# Worked Problems in Binder Design: A Four-Helix Minibinder on a DUF2750 Domain

How does a small protein hold a surface that is greasy and acidic at once? That is the problem posed by this site on a DUF2750 domain-containing protein from Oceanospirillaceae. Alanine, valine and leucine side chains offer a nonpolar strip, but glutamates crowd around it, with two tyrosines and an arginine among them. A binder has to cover the strip without leaving charges poorly matched. The binder here is a 72-residue minibinder. Every structure and every verdict below is computed, not measured: a structure prediction model scored each modelled interface, and the effect on binding is read from that.

Target sequence: MRFTPYDEEYAAVPELRGAELLDYFLLRAFETEEVWSLREGKDWMIRDASEHRVMSLWPYKRYASDAALDIWQSGRPDAVALEYFLEDIIPELIADNILFDVMPRNGETGFLISPQKLASIFEGMMDAGEYRLDG

Starting binder sequence: SKKERILAMLEYAKSRANEKDKPIIKEGIKILSKIDDEEEFIKQVYAWAANSGLSPSMKVFIAIEAGKIAHQ

In silico complex, binder last:
């Protein structure tokens, strides 16, 4: 199913580290054309993480729900279309010096990346139009 | 068949794999191709990948692509 990870995929993802987490997020978020995070009320949940303020990102609701049930119980999973994320959300986060924490799981930090870098990568993927592995 | 498509996917994965993963995938293809029953073949692809020494990113890739083929 394109809106939930396959069971075997879900079971294997915890082994991913570093840039592998970003690569997985990019693959699946680009395919689903949506991005998941957590809300607190009507605002996105923004957390202090050492020297940074961060917003978590996942490609599927299941991962966001796991995080909410685990350690961010004030957070409510919500998604936005990838286009809206790139056009409207990212510019606001750049202005506020907020980083993305991509694929945090099991209480561990995922891959930290700036909004500028993440937007640049997605724009490159959209321009190339490449998903040749599926056909 | 789903078996043929999964084996083709594994050949592709092998061609793109790092030097450590290439021989693991080659051996996997050899062993798995002998399984004639499609449902058993798919089950054994998942089990092989999970229990292999493949890099985590390759394990996830195989799980995704096999999942796409198996669910068509």

In the starting model, helix 4 of the binder does most of the work. Its Val60 sits among the target's Ala12, Val13, Leu16 and Tyr24, with Ile64 close by, while Lys59 and Lys68 form salt bridges to the target's Glu15 and Glu31. Helix 3 adds Tyr46, against the target's Glu8.

1. What is the best estimate of whether lysine in place of Tyr46, leucine in place of Phe61 and leucine in place of Lys68 together strengthen, weaken or preserve binding to the target? Tyr46 rests against the target's Glu8, and Phe61 has no steady target contact. Lys68 touches the target's Tyr6 and pairs with Glu31, though it also lies near the like-charged Arg28. The prediction is that they weaken it, by a large margin, so the starting design remains the best design so far. The model gives no reliable pose from which to read new contacts. One likely factor is that leucine cannot replace the charge Lys68 offers Glu31, but the three mutations are not separated.

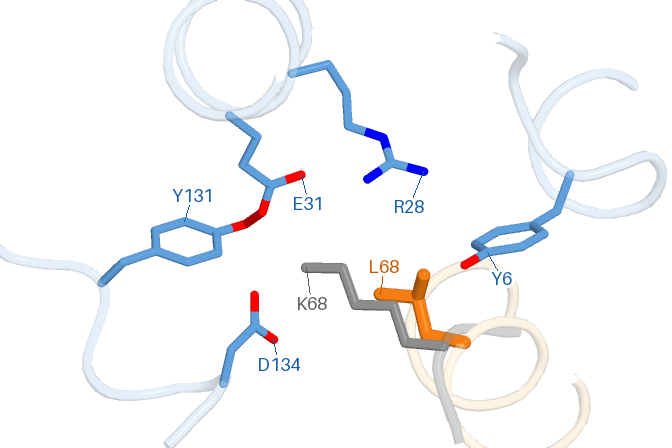
Leucine in place of Lys68 laid onto the earlier design's pose, old side chain gray and new one orange, with the target's Tyr6, Arg28 and Glu31 among the residues in blue. The close-ups each come from a single predicted structure, whose polar contacts are dashed; the text follows the consensus of the predictions, so the two can differ.

2. Does predicted binding survive histidine in place of Tyr46 intact? The tyrosine, on helix 3, lies against the target's Glu8. Yes, and it is predicted to improve, so this becomes the best design so far. Histidine keeps the contact with Glu8. A plausible reason is that it is smaller and more polar than tyrosine and can carry a positive charge, which suits a glutamate neighbor.

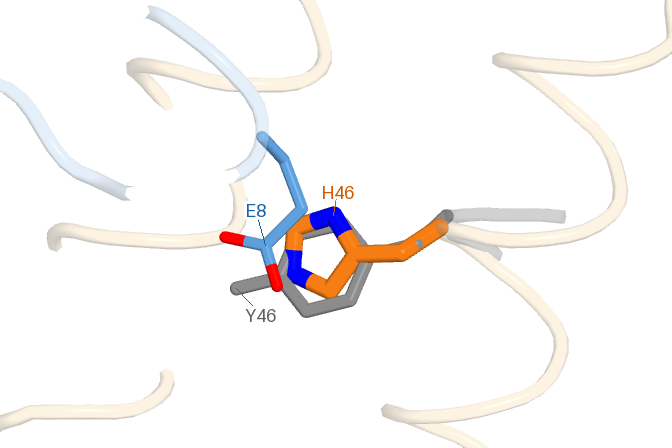
Histidine in place of Tyr46, beside the target's Glu8.

3. Is binding gained or reduced with glutamine in place of Lys59, asparagine in place of Ala63 and glutamine in place of Lys68? Lys59 forms a salt bridge with the target's Glu15, Ala63 nestles against Glu8 and Glu9, and Lys68 reaches Tyr6 and Glu31. Reduced, the model predicts, and heavily; the histidine design stays in front. No trustworthy contacts emerge for the new residues. Removing two positive charges from a binder that faces so many glutamates probably hurts, though the share of each mutation is unknown.

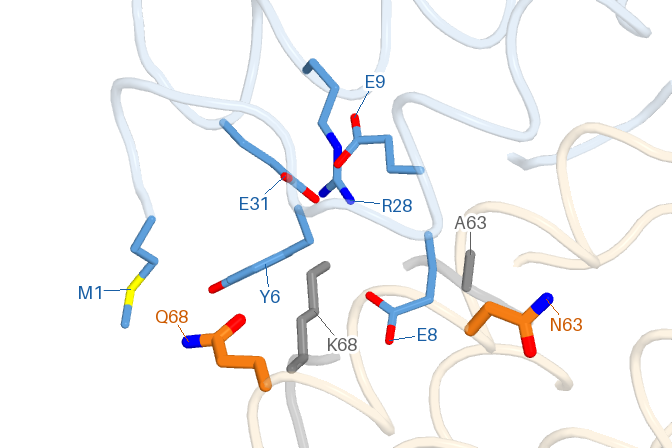
Glutamine in place of Lys68 and asparagine in place of Ala63, with the target's Tyr6, Glu8, Glu9, Arg28 and Glu31 among the residues drawn.

4. Would methionine in place of Ala63, valine in place of Ile64 and proline in place of Lys68 be a gain or a loss for binding to the target? Ala63 touches the target's Glu8 and Glu9, Ile64 covers Glu9, Tyr24 and Arg28, and Lys68 holds Tyr6 and Glu31. A loss, and a large one, by prediction; the best design so far is unchanged. The binder shifts on the target. Met63 only grazes Ala12, Val64 meets Leu27 and Arg28, and Pro68 keeps Tyr6 but not the salt bridge. Pro56 trades Glu15 and Leu16 for Ala19 and Glu20. Proline tends to disrupt helices, which may contribute, but the trio cannot be untangled.

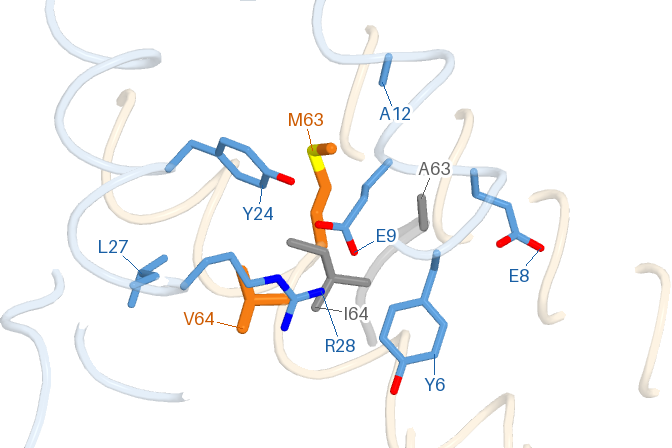
Valine in place of Ile64 and methionine in place of Ala63, near the target's Glu8, Glu9, Ala12, Tyr24, Leu27 and Arg28.

5. Would ordering alanine in place of Glu38 give a better binder than the best design so far? Glu38 is on helix 3 and has no steady contact with the target. No, an equivalent binder is predicted, so the mutation is not carried forward. Ala38 makes no steady target contact either, which fits a position that seems to lie outside the interface.

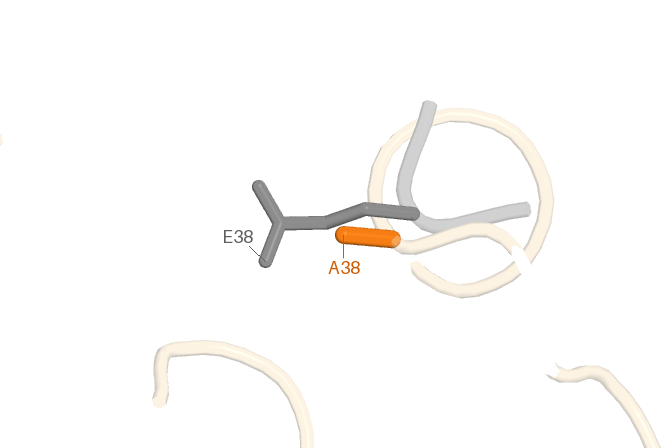
Alanine in place of Glu38, with no target residue close enough to be drawn.

6. True or false: methionine in place of Lys68 would cost the binder some of its binding to the target. The lysine contacts the target's Tyr6 and forms a salt bridge with Glu31, with Arg28 an awkward like-charged neighbor. True, some binding is predicted to be lost, and Lys68 stays. At Met68 the modelled contact is a hydrogen bond from the binder's backbone to Tyr6. Methionine's nonpolar side chain probably cannot make up for the lost salt bridge.

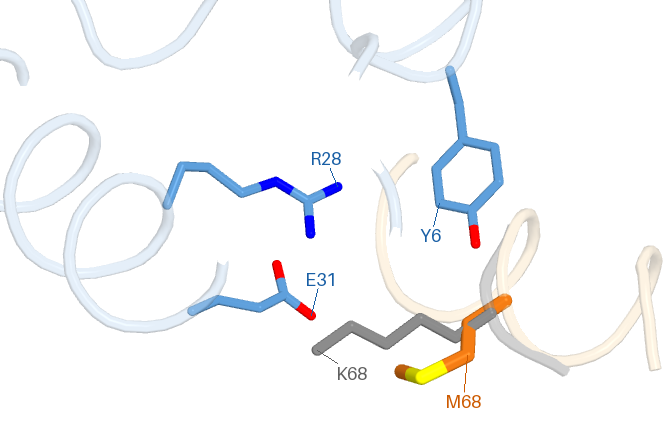
Methionine in place of Lys68, with the target's Tyr6, Arg28 and Glu31.

7. At the same position, does tyrosine in place of Lys68 strengthen, weaken or preserve binding, by best estimate? The residue replaced is again the lysine that touches the target's Tyr6 and pairs with Glu31. It weakens binding, the model predicts, and by much more than a small step; the best design so far keeps its lysine. The new contacts cannot be read with confidence. The bulky aromatic ring may fit poorly here, besides giving up the positive charge.

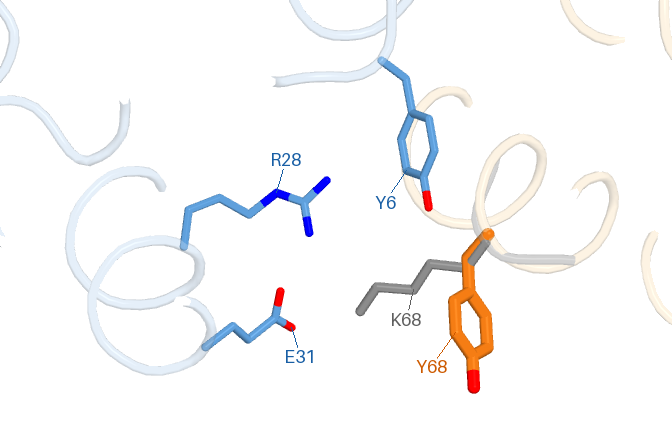
Tyrosine in place of Lys68 laid onto the earlier design's pose, with the target's Tyr6, Arg28 and Glu31.

8. Does binding survive asparagine in place of His46, glutamine in place of Lys59 and valine in place of Gly67 intact? His46 lies against the target's Glu8, Lys59 pairs with Glu15, and Gly67 comes only lightly near Tyr6. No, it is predicted to weaken severely, and none of the three is kept. The pose is too uncertain to show what replaces the old contacts. Loss of the Lys59 charge opposite Glu15 is one plausible contributor among three.

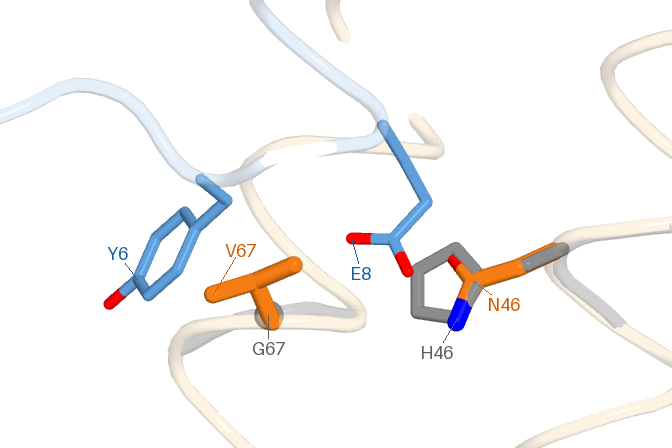
Valine in place of Gly67 and asparagine in place of His46 laid onto the earlier design's pose, with the target's Tyr6 and Glu8.

9. Is binding gained or reduced with arginine in place of Lys59, valine in place of Ile64 and isoleucine in place of Ala66? Lys59 pairs with the target's Glu15, Ile64 covers Glu9, Tyr24 and Arg28, and Ala66 has no steady target contact. Reduced, by a wide predicted margin, and the best design so far stands. Arg59 keeps the salt bridge, and Ile66 still makes no steady contact. Val64 retains Glu9 and Arg28 but loses Tyr24. Elsewhere, the binder's Arg16 gains contacts with the target's Leu133 and Asp134, while its Glu65 comes near the like-charged Glu31. The smaller valine may cover less surface, but these contacts do not account for so large a drop.

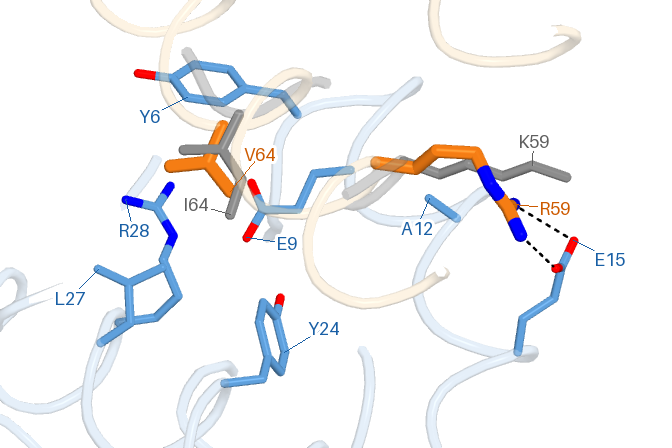
Valine in place of Ile64 and arginine in place of Lys59, with the target's Glu9, Glu15, Tyr24 and Arg28 among the residues drawn.

10. Would lysine in place of Gly67 be a gain or a loss for binding to the target? Gly67, on helix 4, makes only slight contact with the target's Tyr6. A loss, predicted to be large, so the glycine stays. No dependable pose shows where Lys67 goes. Since glycine has no side chain, a long one here may simply need room that the interface lacks.

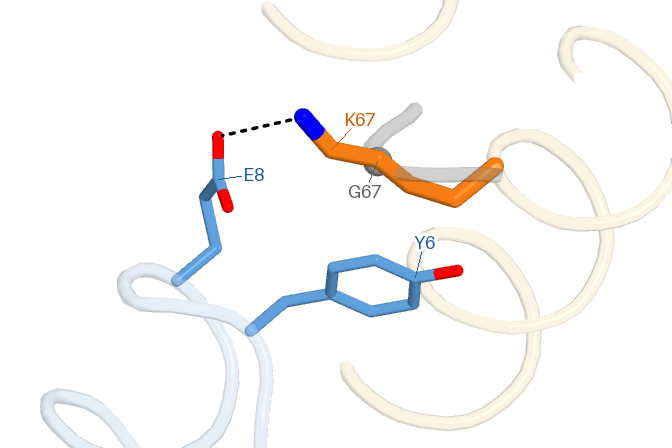
Lysine in place of Gly67, near the target's Tyr6 and Glu8.

11. Would ordering lysine in place of His46, isoleucine in place of Lys59 and phenylalanine in place of Val60 give a better binder than the best design so far? His46 touches the target's Glu8, Lys59 pairs with Glu15, and Val60 fills the space among Ala12, Val13, Leu16 and Tyr24. No, a much worse binder is predicted, and the design is set aside. Its contacts cannot be assigned reliably. Isoleucine cannot form the salt bridge to Glu15, and that may be part of the cause, alongside the two other mutations.

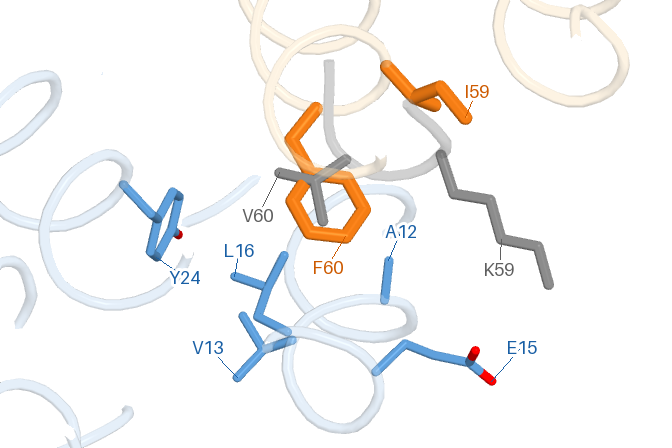
Phenylalanine in place of Val60 and isoleucine in place of Lys59, with the target's Ala12, Val13, Glu15, Leu16 and Tyr24.

12. True or false: leucine in place of His46, threonine in place of Val60 and alanine in place of Ile64 would together cost the binder some of its binding. His46 meets the target's Glu8, Val60 covers Ala12, Val13, Leu16 and Tyr24, and Ile64 covers Glu9, Tyr24 and Arg28. True, and the predicted loss is large; the best design so far is untouched. No firm contacts can be listed for the replacements. Threonine is more polar than valine and alanine is smaller than isoleucine, so nonpolar cover is probably lost, with leucine's part unknown.

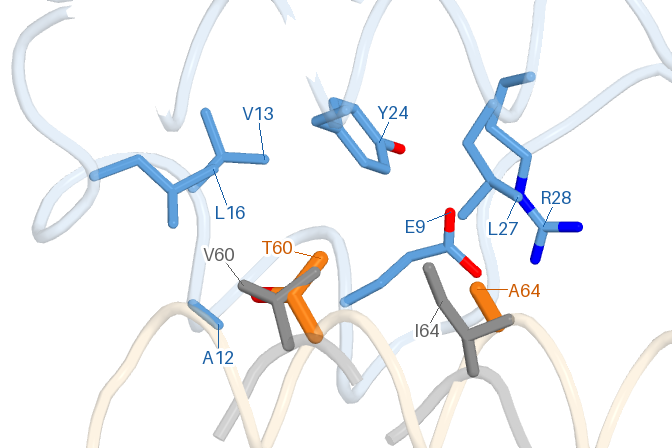
Threonine in place of Val60 and alanine in place of Ile64, with the target's Ala12, Val13, Leu16, Tyr24 and Leu27 among the residues drawn.

13. Does threonine in place of Pro56, by best estimate, strengthen, weaken or preserve binding to the target? Pro56 belongs to helix 4 and rests on the target's Glu15 and Leu16. It weakens binding, with a large predicted drop from this single mutation, so the proline is retained. The modelled pose is not secure enough to give Thr56 any contacts. Proline is rigid and nonpolar and threonine is neither, which may matter beside Leu16.

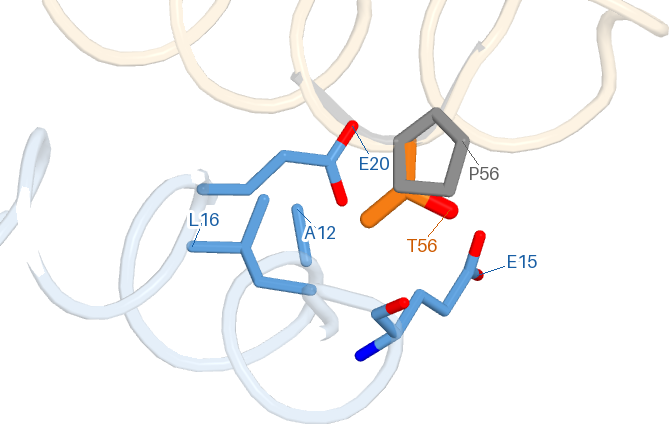
Threonine in place of Pro56 laid onto the earlier design's pose, with the target's Ala12, Glu15, Leu16 and Glu20.

14. Does binding survive glutamate in place of Ser33, phenylalanine in place of His46 and leucine in place of Ala63 intact? Ser33, on helix 2, has no steady target contact; His46 touches the target's Glu8, and Ala63 touches Glu8 and Glu9. No, it is predicted to weaken greatly, and the best design so far carries on as before. Phe46 and Leu63 both still reach Glu8, but Leu63 loses Glu9. Val60 also loses Val13, and Lys68 loses Tyr6. Leucine's extra bulk may push neighbors out of place, though the mutations came together.

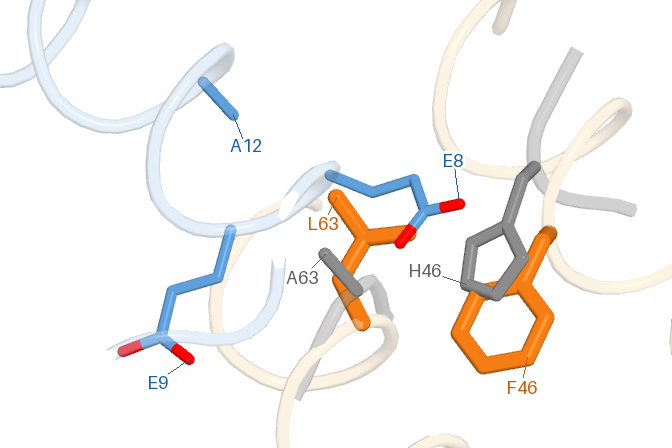
Leucine in place of Ala63 and phenylalanine in place of His46, with the target's Glu8, Glu9 and Ala12.

15. Is binding gained or reduced with serine in place of Ala49, methionine in place of Phe61 and valine in place of Ala66? Ala49 is on helix 3 and the other two are on helix 4; none has a steady contact with the target. Gained, by prediction, and all three mutations are carried forward in the new best design so far. Ser49, Met61 and Val66 make no steady target contact either, so the interface does not explain the gain. It may come from how the binder's own helices fit together, and credit belongs to the set.

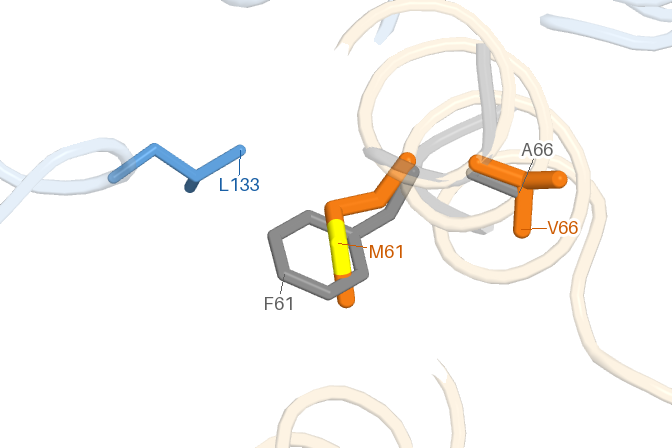
Methionine in place of Phe61 and valine in place of Ala66, with the target's Leu133.

16. Would asparagine in place of Lys68 be a gain or a loss for binding to the target? The lysine still touches the target's Tyr6, pairs with Glu31 and sits near Arg28. Neither one, the model predicts: the two designs come out about equal, and the lysine is kept. Asn68 gives up the salt bridge but rests on Tyr6 and hydrogen-bonds to it, including through the backbone. Those polar contacts may offset the missing charge.

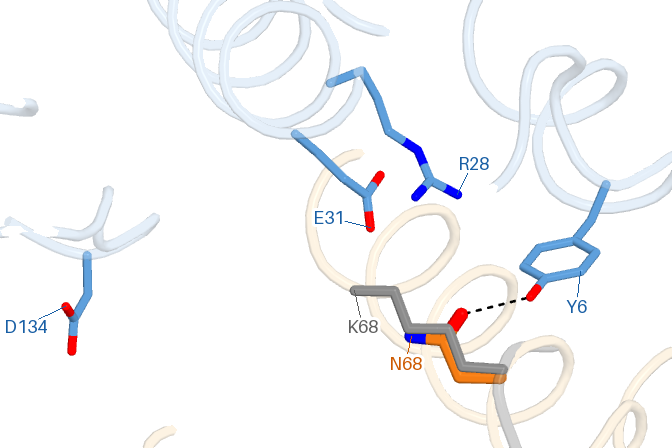
Asparagine in place of Lys68, with the target's Tyr6, Arg28, Glu31 and Asp134.

17. Would ordering glutamate in place of His46, arginine in place of Pro56 and aspartate in place of Ala63 give a better binder than the best design so far? His46 meets the target's Glu8, Pro56 meets Glu15 and Leu16, and Ala63 meets Glu8 and Glu9. No, a far worse binder is predicted, and all three are dropped. The pose moves. Glu46 and Asp63 lose steady contact, Arg56 just brushes Glu20, Lys59 loses its salt bridge, and Val60 loses Val13 and Tyr24. Placing two negative charges near the target's glutamates probably causes repulsion, though arginine's share is not isolated.

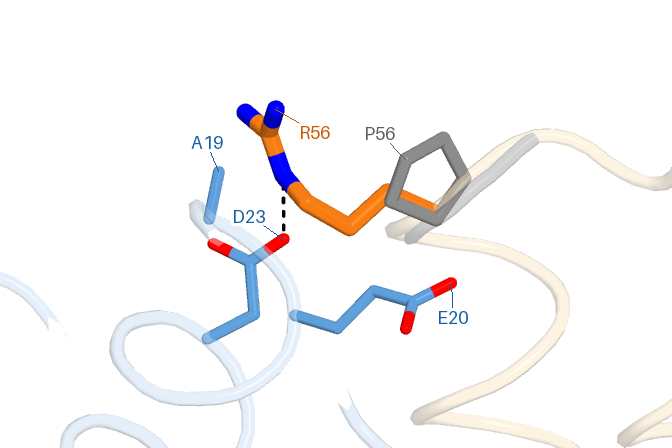
Arginine in place of Pro56, with the old binder laid onto the new pose and the target's Ala19, Glu20 and Asp23.

18. True or false: methionine in place of Gly67 would cost the binder some of its binding to the target. The glycine makes only slight contact with the target's Tyr6. True, a loss is predicted, and the glycine remains. Yet Met67 touches both Tyr6 and Glu8, and the backbone of the binder's Ser57 gains a hydrogen bond to Glu20. The added contacts do not explain the decline.

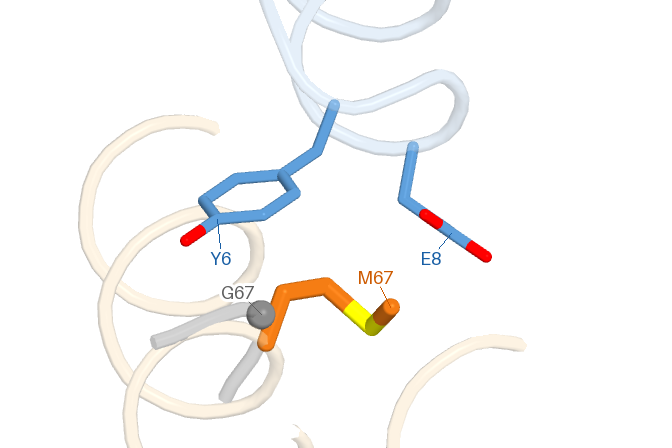
Methionine in place of Gly67, with the target's Tyr6 and Glu8.

The best design overall is the one from trial 15. It differs from the start by histidine at 46, serine at 49, methionine at 61 and valine at 66, and is predicted to bind far better than the start.

Final binder sequence: SKKERILAMLEYAKSRANEKDKPIIKEGIKILSKIDDEEEFIKQVHAWSANSGLSPSMKVMIAIEVGKIAHQ

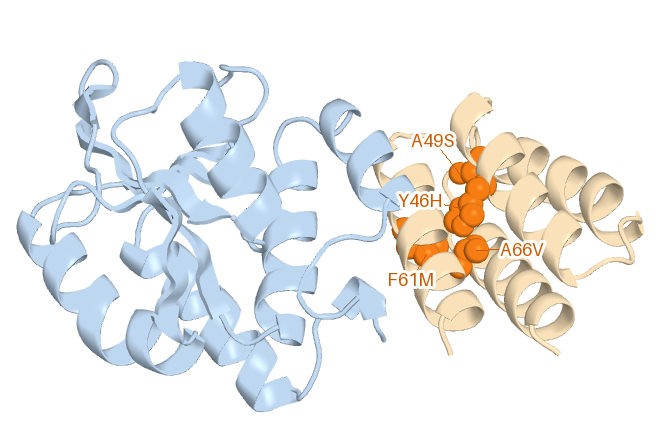
The whole final complex, target pale blue and binder pale orange, with the side chains that differ from the start as orange spheres.

What does this target want from a binder? The predictions favor a helix 4 that keeps a nonpolar center: Val60 over Ala12, Val13, Leu16 and Tyr24, with Ile64 beside it. Smaller, larger or more polar replacements there all accompany large predicted losses, but always in company, so the need for these exact residues is only suggested. Pro56 is better supported, since threonine alone is predicted to be very costly.

Around that center, the glutamates favor positive or polar partners. Lys59 pairs with Glu15; arginine keeps that pair, yet appears only in a much weaker combination. At 68, lysine and asparagine are predicted to be about equal, while methionine is worse and tyrosine far worse, so a polar residue that engages Tyr6 can apparently stand in for the charge. At 46, facing Glu8, histidine is favored over tyrosine; the other residues tried there were never tested alone.

Small residues suit 63 and 67. Gly67 has the firmer case, because lysine and methionine each lower the prediction alone. Ala63 was replaced only alongside other mutations, always with large losses. What to avoid, then, is bulk at 67, probably bulk or negative charge at 63, and the assumption that more contacts mean stronger binding. Positions away from the target deserve attention too: the set at 49, 61 and 66 is predicted to help without touching it, for reasons the contacts do not reveal.